# An antibody Fv against a Pseudomonadota ATPase

The target ATPase: MNLRYILTGGPGAGKSTLLQALSDAGIATQPESGRAIIREQQQQGGNALPWADRLAFAMRMLERDIDGWKVHENATAPVLFDRGIPDSLGYLQLCGLDAPPRMTNAVRDCRYAPRVFFAPPWRDIYRQDDERRQSWDEAAATARVMLRLYRACGYQVVMVPPLTAAARARWLRARLITG

The starting Fv, numbered sequentially along each chain (H: heavy, L: light; unprefixed positions will be the target's): VH: QVQLPESGPRLVKPSETLSLTCSVSGESIDSDVYRITWIRQHPGKGLEWIGNIYFTGTTIYSPSLKTRLTISIDTSKNQFYLRLNSATAADTAVYYCARTEARLRGGGFIIITMHVWGQGTTVTVSS VL: DIVMTQSPLSLPVTPGEPASISCRSSQSLLDPVDIADLDWYLQKPGQSPQLLIYLLSNRASGVPDRFSGSGSGTYFTLKISRVEAEDVGVYYCMQELQLPFTFGQGTKVEIK

Folding the sequences together gives this model.
């Protein structure tokens, strides 16, 4: 049984708060790779950054994600990943960059649990004016790329409902425990 | 241009296995992200989704056929297979395969829909 | 299962005039971040189905702009602004939001 679950989503999704609540409730989590890569590159003077060499940044995220995936290969309880290997592929899509075979091979070979949890941006926050409407269009477009990509990789995408942070955590925990 | 000819025996006896092959060929079959979908059409009726196979090897089957159905791939031959065990007269239909691929090169939106279809093959289940 | 219901089932048309086909779903096809996952196909006589419209309103490559898709929630419409003789055949809507993927029962378009 594959117990490596993904929680992904677009910007503005409240994913960090949800992950913290699940961690506080005893669910093992695997942190996302992007921020870690940024910290390492800045400390080392490297250019594998979203504002510099974006392909190198994505490939370093991929390698870190593969490592995280392997570490939990023999997990006996659910592990919730903050994004996964397909997110790096989606990042390249958003950047308009070609995906090297290593990236698409990893998406094919390093499989997570069939259900992927998706935290969408909240429409209610974006409905009040033209500036907020533009921000919704951008957030929704980014989220559409990720959603379509996960579906194209054969995953069943499950939407995290628009509940309070505590209720979302209970909702998600229940689905991780029951399988 | 991608082509998806379906082939297999056109007559199948009841209780035997219906076996079909979808052969993928053409100049632009270089996408690493794709899905093959099997669809059937009963005589004089509409379209029925049967199942999917993704580039990842993942298969998803129609619940009504799931216990009798296997979809598989031979990547070395670019061939996709449908096997439906314990055939009955109700399985008589035209069988289609269709390909969906995502573009991962040059940016832009990923196309995730059945835009390339085979010509279809008629299978009759009769004694 | 999401049931897709088309209306009318038979649509006689006159070339040059507009035509409209509706499709209703038993559940909403919208999700929070996407346009309804509703496609339209045309099966011309003796041919395989061909994609016309995907994701509610996007025309597939090579599809003339006289075809347009629209709708919301549970009600969807395919419009042909000026019917041509080559537009005859059976039109199907299809949803890919939930398994099993399901088609409408088809609308046969034919010249009066």
């Amino acid at each position: 049984m594959n117990l490596r679950y993904i929680l992904t989503g677009g910007p503005g999704a409240g994913k960090s708060t949800l992950l913290q609540a699940l961690s506080d409730a005893g669910i093992a989590t695997q942190p996302e790779s992007g921020r870690a890569i940024i910290r390492e590159q800045q400390q080392q003077g490297g250019n594998a950054l979203p504002w510099a060499d974006r392909l190198a940044f994505a490939m370093r995220m991929l390698e870190r994600d593969i490592d995280g995936w392997k570490v939990h290969e023999n997990a006996t309880a659910p592990v919730l990943f903050d994004r996964g290997i397909p997110d790096s592929l989606g990042y390249l899509q958003l950047c308009g960059l070609d995906a090297p075979p290593r990236m698409t091979n990893a998406v094919r070979d390093c499989r997570y649990a069939p259900r992927v949890f998706f935290a969408p941006p909240w429409r209610d926050i974006y409905r009040q004016d033209d500036e907020r409407r533009q921000s919704w269009d951008e957030a929704a477009a980014t989220a559409r790329v990720m959603l379509r990509l996960y579906r194209a990789c054969g995953y069943q995408v499950v939407m995290v409902p628009p509940l309070t942070a505590a209720a979302r955590a209970r909702w998600l925990r229940a689905r991780l425990i029951t399988g | 241009q991608v082509q998806l000819p379906e082939s297999g025996p056109r007559l199948v006896k009841p209780s035997e296995t219906l076996s079909l092959t979808c052969s993928v060929s053409g100049e632009s079959i270089d996408s690493d992200v794709y899905r093959i979908t099997w669809i059937r059409q009963h005589p004089g009726k509409g379209l029925e989704w049967i199942g999917n196979i993704y580039f990842t090897g993942t298969t998803i089957y129609s619940p009504s056929l799931k216990t009798r159905l296997t979809i598989s791939i031979d990547t070395s031959k670019n061939q996709f297979y449908l096997r439906l065990n314990s055939a009955t007269a109700a399985d008589t239909a035209v069988y289609y395969c269709a390909r969906t691929e995502a573009r991962l090169r040059g940016g832009g939106f990923i196309i995730i829909t059945m835009h390339v279809w085979g010509q279809g093959t008629t299978v009759t289940v009769s004694s | 299962d999401i049931v897709m219901t088309q209306s009318p089932l038979s649509l006689p048309v006159t070339p040059g005039e507009p035509a409209s086909i509706s499709c209703r779903s038993s559940q909403s096809l919208l999700d929070p971040v996407d346009i309804a996952d509703l496609d339209w196909y045309l099966q011309k006589p003796g041919q395989s189905p061909q994609l016309l419209i995907y994701l509610l309103s996007n025309r597939a490559s090579g599809v003339p702009d006289r075809f347009s898709g629209s709708g919301s929630g549970t009600y969807f419409t395919l419009k042909i602004s000026r019917v041509e003789a080559e537009d005859v055949g059976v039109y199907y809507c299809m949803q890919e939001l939930q398994l099993p993927f399901t088609f409408g029962q088809g609308t046969k378009v034919e010249i009066k």

All structures and outcomes here came from a prediction model, and real binding may differ.

## CDR-H3 and the surrounding loops

Step 1 combined H:Phe55 to Leu, H:Leu104 to Tyr, L:Val33 to Thr and L:Asp34 to Ser. Predicted affinity was far lower. H:Phe55 had rested against Val107, Arg108 and Cys153, and H:Leu104 against Leu89, but the variant could not be placed reliably, leaving the cause open.

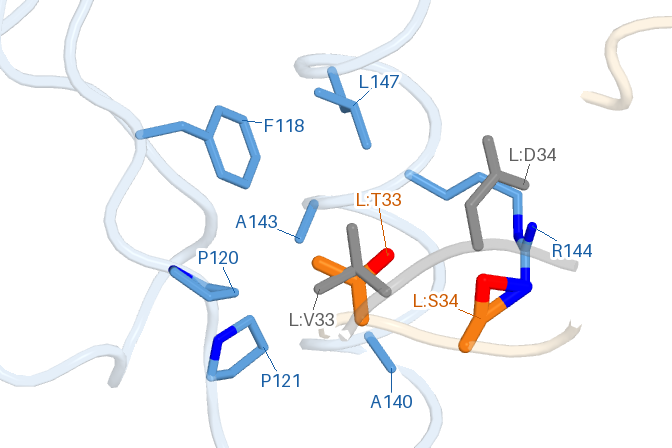
L:Val33 to Thr and L:Asp34 to Ser near Phe118 and Arg144, with old side chains gray, new ones orange and the target blue. Throughout, dashed lines are the polar contacts of just the one model drawn; a bond that most other predictions lack is treated as absent in the text.

Step 2 tried H:Thr56 to Glu, H:Leu104 to Trp, H:Arg105 to Tyr and H:Gly107 to Ser. Predicted affinity fell steeply, without a dependable pose. H:Thr56 had fitted among Arg108, Arg111 and Cys153, hydrogen-bonding to the cysteine's backbone, so its loss was one suspect.

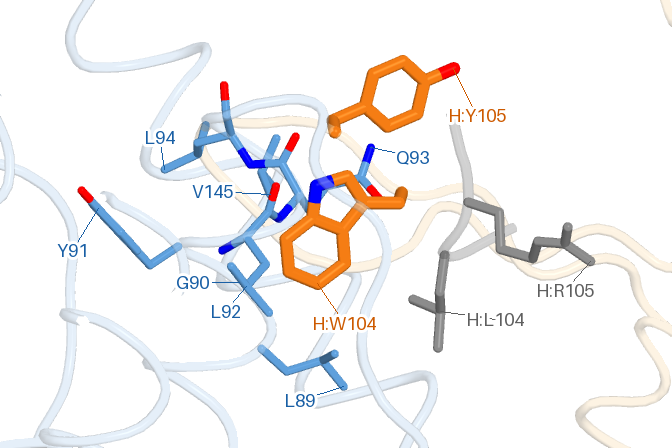
H:Leu104 to Trp and H:Arg105 to Tyr near Leu89 and Gln93, overlaid on the earlier pose.

Step 3 made one replacement, H:Leu104 to Phe, and predicted affinity was much lower. The ring kept Leu89 and reached Gln93 and Leu149, while its backbone bonded to Gln93. Across the interface, however, L:Asp37 lost its salt bridge to Arg148. Perhaps the local gain came at the light chain's expense.

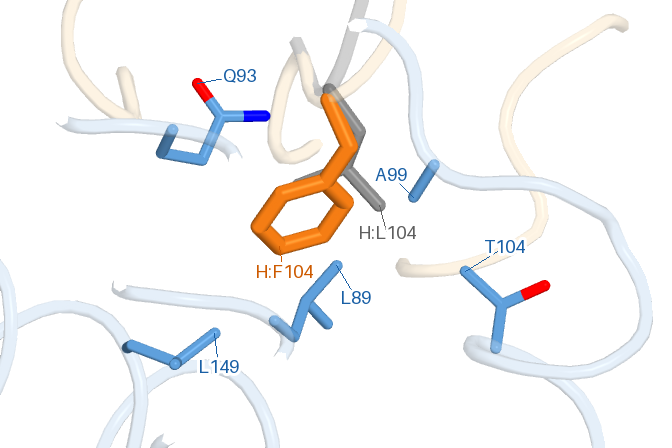
H:Leu104 to Phe beside Leu89, Gln93 and Leu149.

In step 4, H:Gly107 to Tyr and H:Gly108 to Leu gave lower predicted affinity. The backbone hydrogen bond from H:Gly108 to Gln93 disappeared, and both new side chains only grazed the target. Glycine may have allowed a loop shape that larger residues resisted.

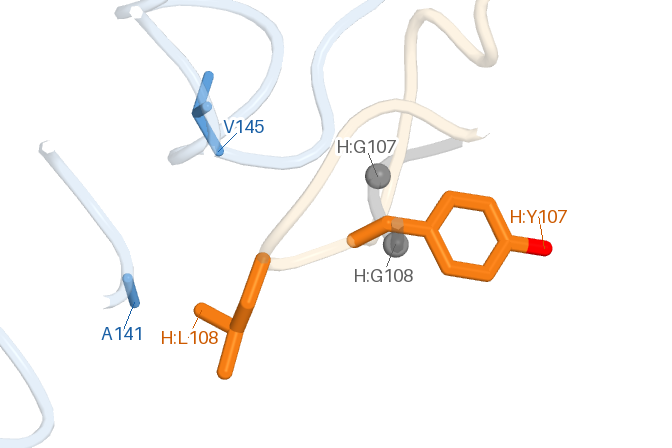
H:Gly107 to Tyr and H:Gly108 to Leu near Ala141 and Val145, with the old binder overlaid on the new pose.

Step 5 brought H:Thr56 to Tyr, H:Arg105 to Lys, H:Phe109 to Ser and H:Ile110 to His. Predicted affinity was far below the incumbent's, and the pose was uncertain. Besides removing the threonine, this put a polar ring where H:Ile110 had met Gln93 and hydrophobic Leu149.

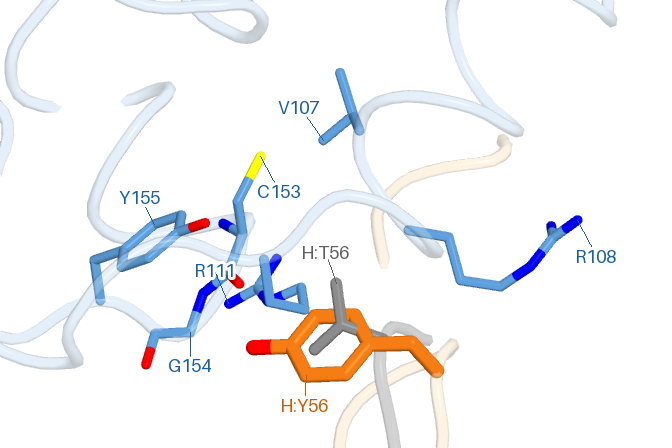
H:Thr56 to Tyr near Arg108, Arg111 and Cys153, overlaid on the earlier pose.

Step 6 paired H:Asp32 to Gly with H:Gly106 to Tyr, for much lower predicted affinity. The aspartate's hydrogen bond to Thr104 vanished, and the tyrosine merely brushed Leu94. H:Phe55 also left Arg108. New contacts, including a salt bridge from H:Arg103 to Asp98, apparently did not compensate.

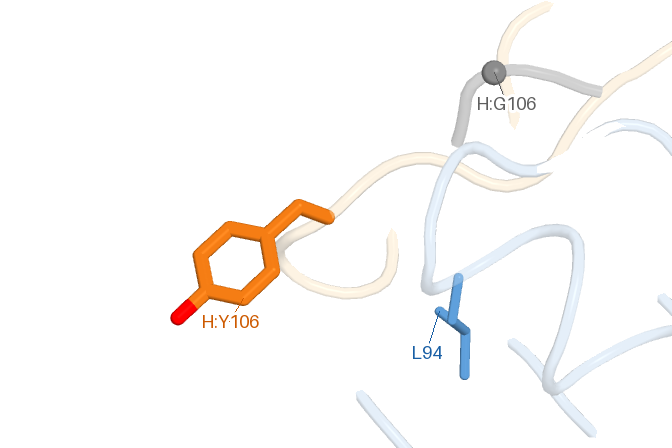
H:Gly106 to Tyr beside Leu94, with the old binder overlaid on the new pose.

## CDR-L1 and CDR-H2

Step 7 took H:Tyr54 to Leu, H:Arg105 to Lys, L:Pro32 to Val and L:Leu55 to Tyr. Predicted affinity dropped sharply. The leucine scarcely reached Ala152, Cys153 and Gly154, which the aromatic ring had covered, and the valine kept Met159 but lost Pro120. Although L:Tyr55 gained a hydrogen bond to Arg148, the whole pose shifted.

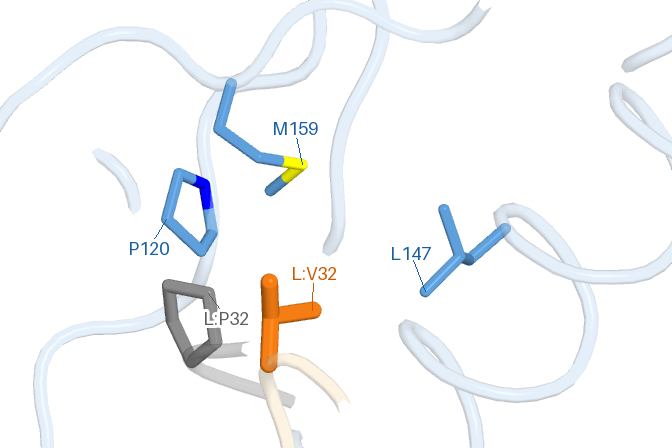
L:Pro32 to Val near Pro120, Leu147 and Met159.

Step 8 combined H:Thr58 to Ser, H:Gly106 to Lys, H:Phe109 to Gly and L:Val33 to Phe. Predicted affinity was higher, and this became the incumbent. Where valine had offered a backbone hydrogen bond to Arg144, L:Phe33 lay against Phe118, Pro121, Ala143, Arg144 and Leu147, a largely nonpolar patch suited to a ring. H:Ser58 bonded to Arg111 and met Gly154, while the two CDR-H3 replacements made little or no contact. The L:Asp37 bridge to Arg148 was lost, so that loss alone need not sink a design. The ring was a plausible contributor, but its effect was not isolated.

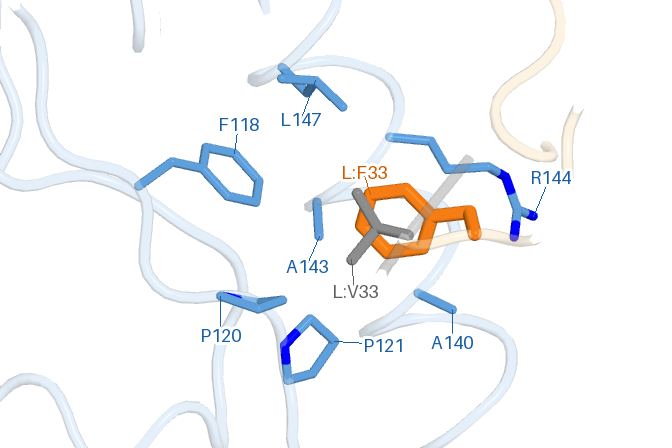
L:Val33 to Phe among Phe118, Pro121, Ala143, Arg144 and Leu147.

Step 9 introduced H:Thr56 to Glu, H:Gly107 to Phe, L:Pro32 to Thr and L:Leu55 to Ala. The result was far lower predicted affinity and no trustworthy pose. All four originals had touched the target, including H:Gly107 through a backbone bond to Arg144. Glutamate might seem suited to Arg108 and Arg111, but neither variant carrying it supported that idea.

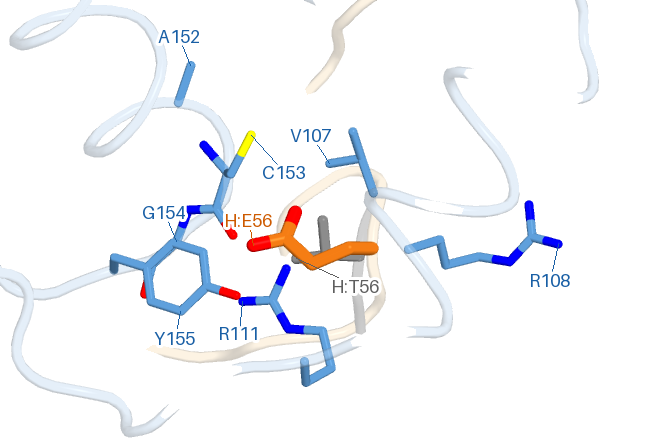
H:Thr56 to Glu near Arg108, Arg111 and Cys153, overlaid on the earlier pose.

## The surface around Ala152

In step 10, H:Phe55 to Trp and H:Leu104 to Phe raised predicted affinity, and both were carried forward. Tryptophan kept Val107 and Cys153, extended to Leu89 and Thr104, and bonded to the backbone of Ala152, presumably through its ring NH. H:Phe104 retained Gln93, Arg148 and Leu149, trading Val145 for Ala152, and the L:Asp37 bridge to Arg148 returned.

Recall that this same phenylalanine had lowered predicted affinity in step 3, where it lay against Leu89. Now tryptophan occupied that spot, suggesting that the ring's value depended on its neighbors.

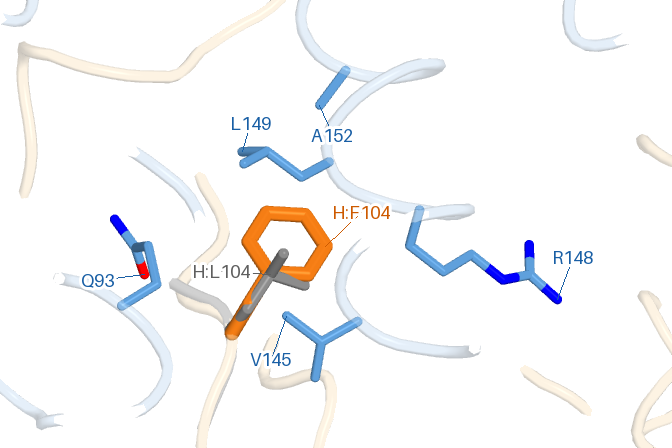
H:Leu104 to Phe among Gln93, Arg148, Leu149 and Ala152.

Step 11 tested H:Asp32 to Tyr, H:Tyr54 to Leu, L:Asp37 to Ala and L:Leu55 to Tyr. Predicted affinity was far lower, with placement unresolved. Alanine could not replace the salt bridges from L:Asp37 to Arg148 and Arg151, and the ring over Ala152 to Gly154 was gone again. Either could have mattered.

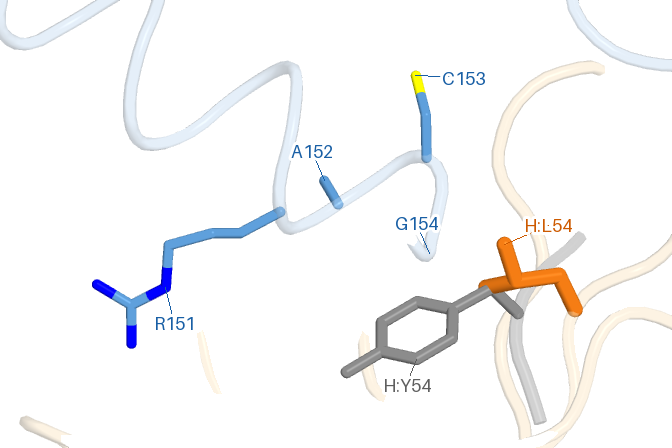
H:Tyr54 to Leu near Ala152, Cys153 and Gly154, overlaid on the earlier pose.

With step 12, H:Tyr54 to Asp and L:Glu96 to Asp, came another large fall in predicted affinity. No reliable pose emerged. L:Glu96 had bonded to Arg151 through its backbone, which aspartate could in principle preserve, so exchanging the tyrosine's broad face for a small charge seemed the likelier cause.

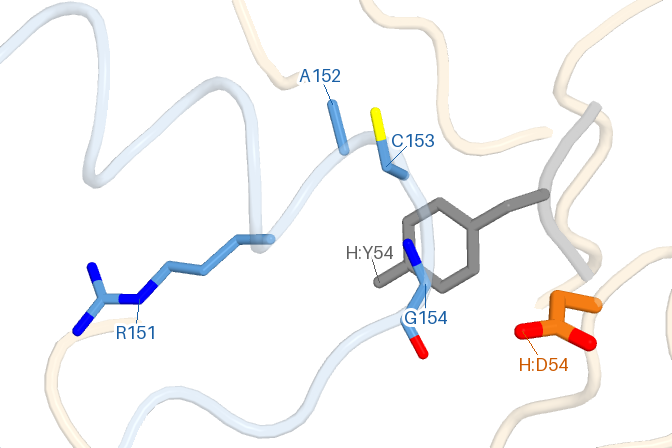
H:Tyr54 to Asp near Ala152, Cys153 and Gly154.

Step 13 made H:Thr56 to Arg, H:Phe104 to Leu, L:Phe33 to Tyr and L:Asp34 to Glu. These left predicted affinity much lower and the pose in doubt. Arginine may have been repelled by Arg108 and Arg111, or the added hydroxyl may have fitted poorly near Phe118, but the effects could not be separated.

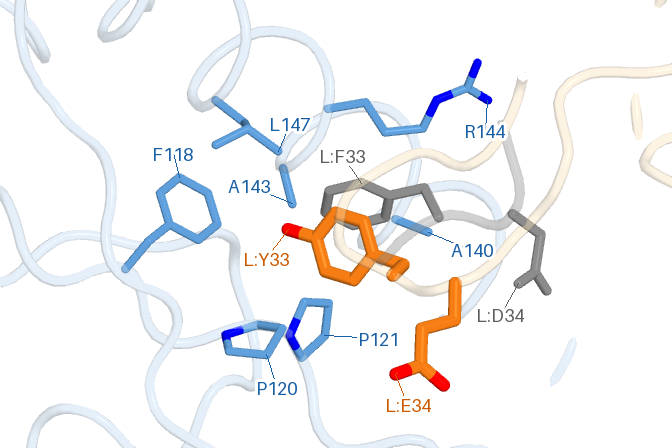
L:Phe33 to Tyr and L:Asp34 to Glu near Phe118, Arg144 and Leu147.

## The loop at Gly154

Step 14 changed only H:Ile60 to Tyr, and higher predicted affinity made it the incumbent. Isoleucine had made no lasting contact. Tyrosine reached Gly154, lying against it and bonding to its backbone, which glycine leaves accessible. H:Ser58 gained a bond to that backbone too, while H:Tyr54 slipped off Cys153.

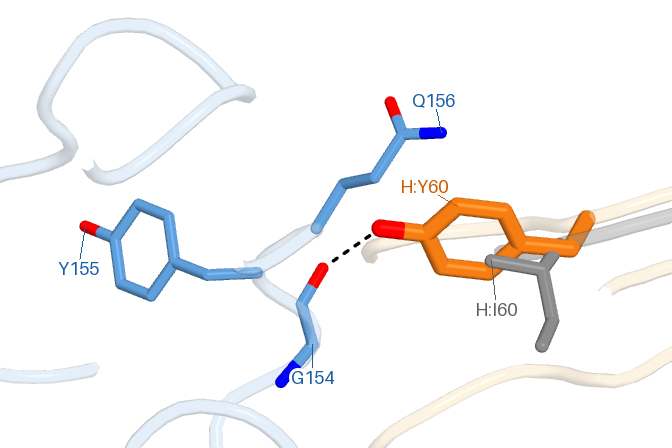
H:Ile60 to Tyr beside Gly154, Tyr155 and Gln156.

Step 15, H:Ser58 to Thr, left predicted affinity about the same, and serine stayed. Threonine kept the bond to Arg111 and the packing against Gly154 but lost the backbone bond, while H:Tyr60 picked up Gln156. Either small hydroxyl side chain seemed acceptable.

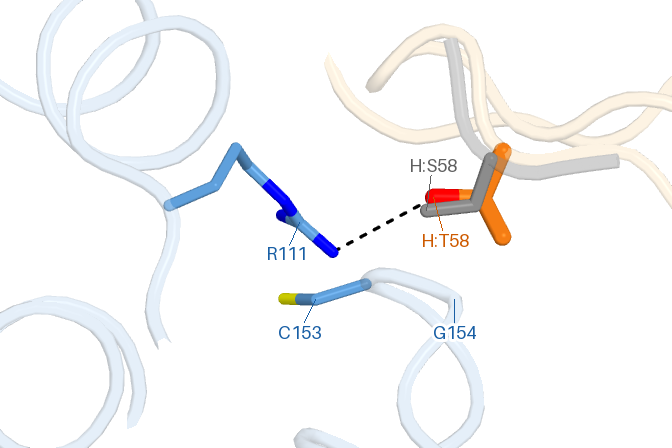
H:Ser58 to Thr beside Arg111, Cys153 and Gly154.

## What this target wants

The best design came from step 14 and carried the replacements of steps 8, 10 and 14. Its predicted affinity was far higher than at the start, with a confidently modelled interface.

Its sequence: VH: QVQLPESGPRLVKPSETLSLTCSVSGESIDSDVYRITWIRQHPGKGLEWIGNIYWTGSTYYSPSLKTRLTISIDTSKNQFYLRLNSATAADTAVYYCARTEARFRKGGGIIITMHVWGQGTTVTVSS VL: DIVMTQSPLSLPVTPGEPASISCRSSQSLLDPFDIADLDWYLQKPGQSPQLLIYLLSNRASGVPDRFSGSGSGTYFTLKISRVEAEDVGVYYCMQELQLPFTFGQGTKVEIK

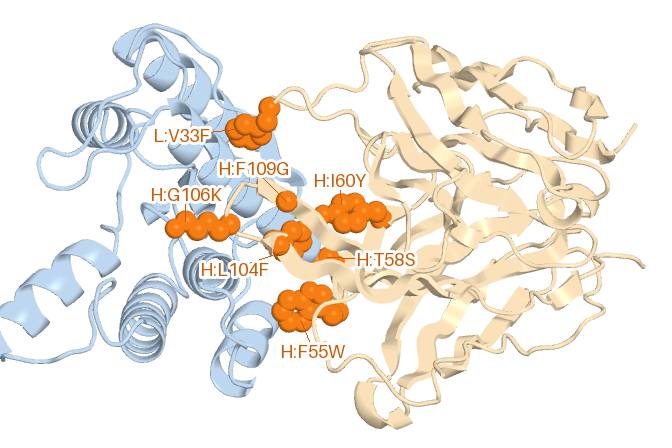
The final complex, with the target pale blue, the binder pale orange and changed side chains as orange spheres.

The predictions favored aromatic side chains on the target's helices: H:Trp55 between Leu89 and Cys153, H:Phe104 against Gln93 and Leu149 when accompanied by that tryptophan, and L:Phe33 against Ala143, Leu147 and nearby Phe118. Around Cys153 and Gly154, they favored H:Tyr54 for packing, and H:Thr56, H:Tyr60 and serine or threonine at H:58 for hydrogen bonds. Complementary charges completed the interface, with L:Asp31 and L:Asp37 facing Arg148, the latter also Arg151, and H:Arg103 facing Asp98.

The predictions argued against removing the H:Tyr54 ring, putting large or charged residues at H:56, and adding bulk at H:107 and H:108, although each of those warnings rested on combined replacements.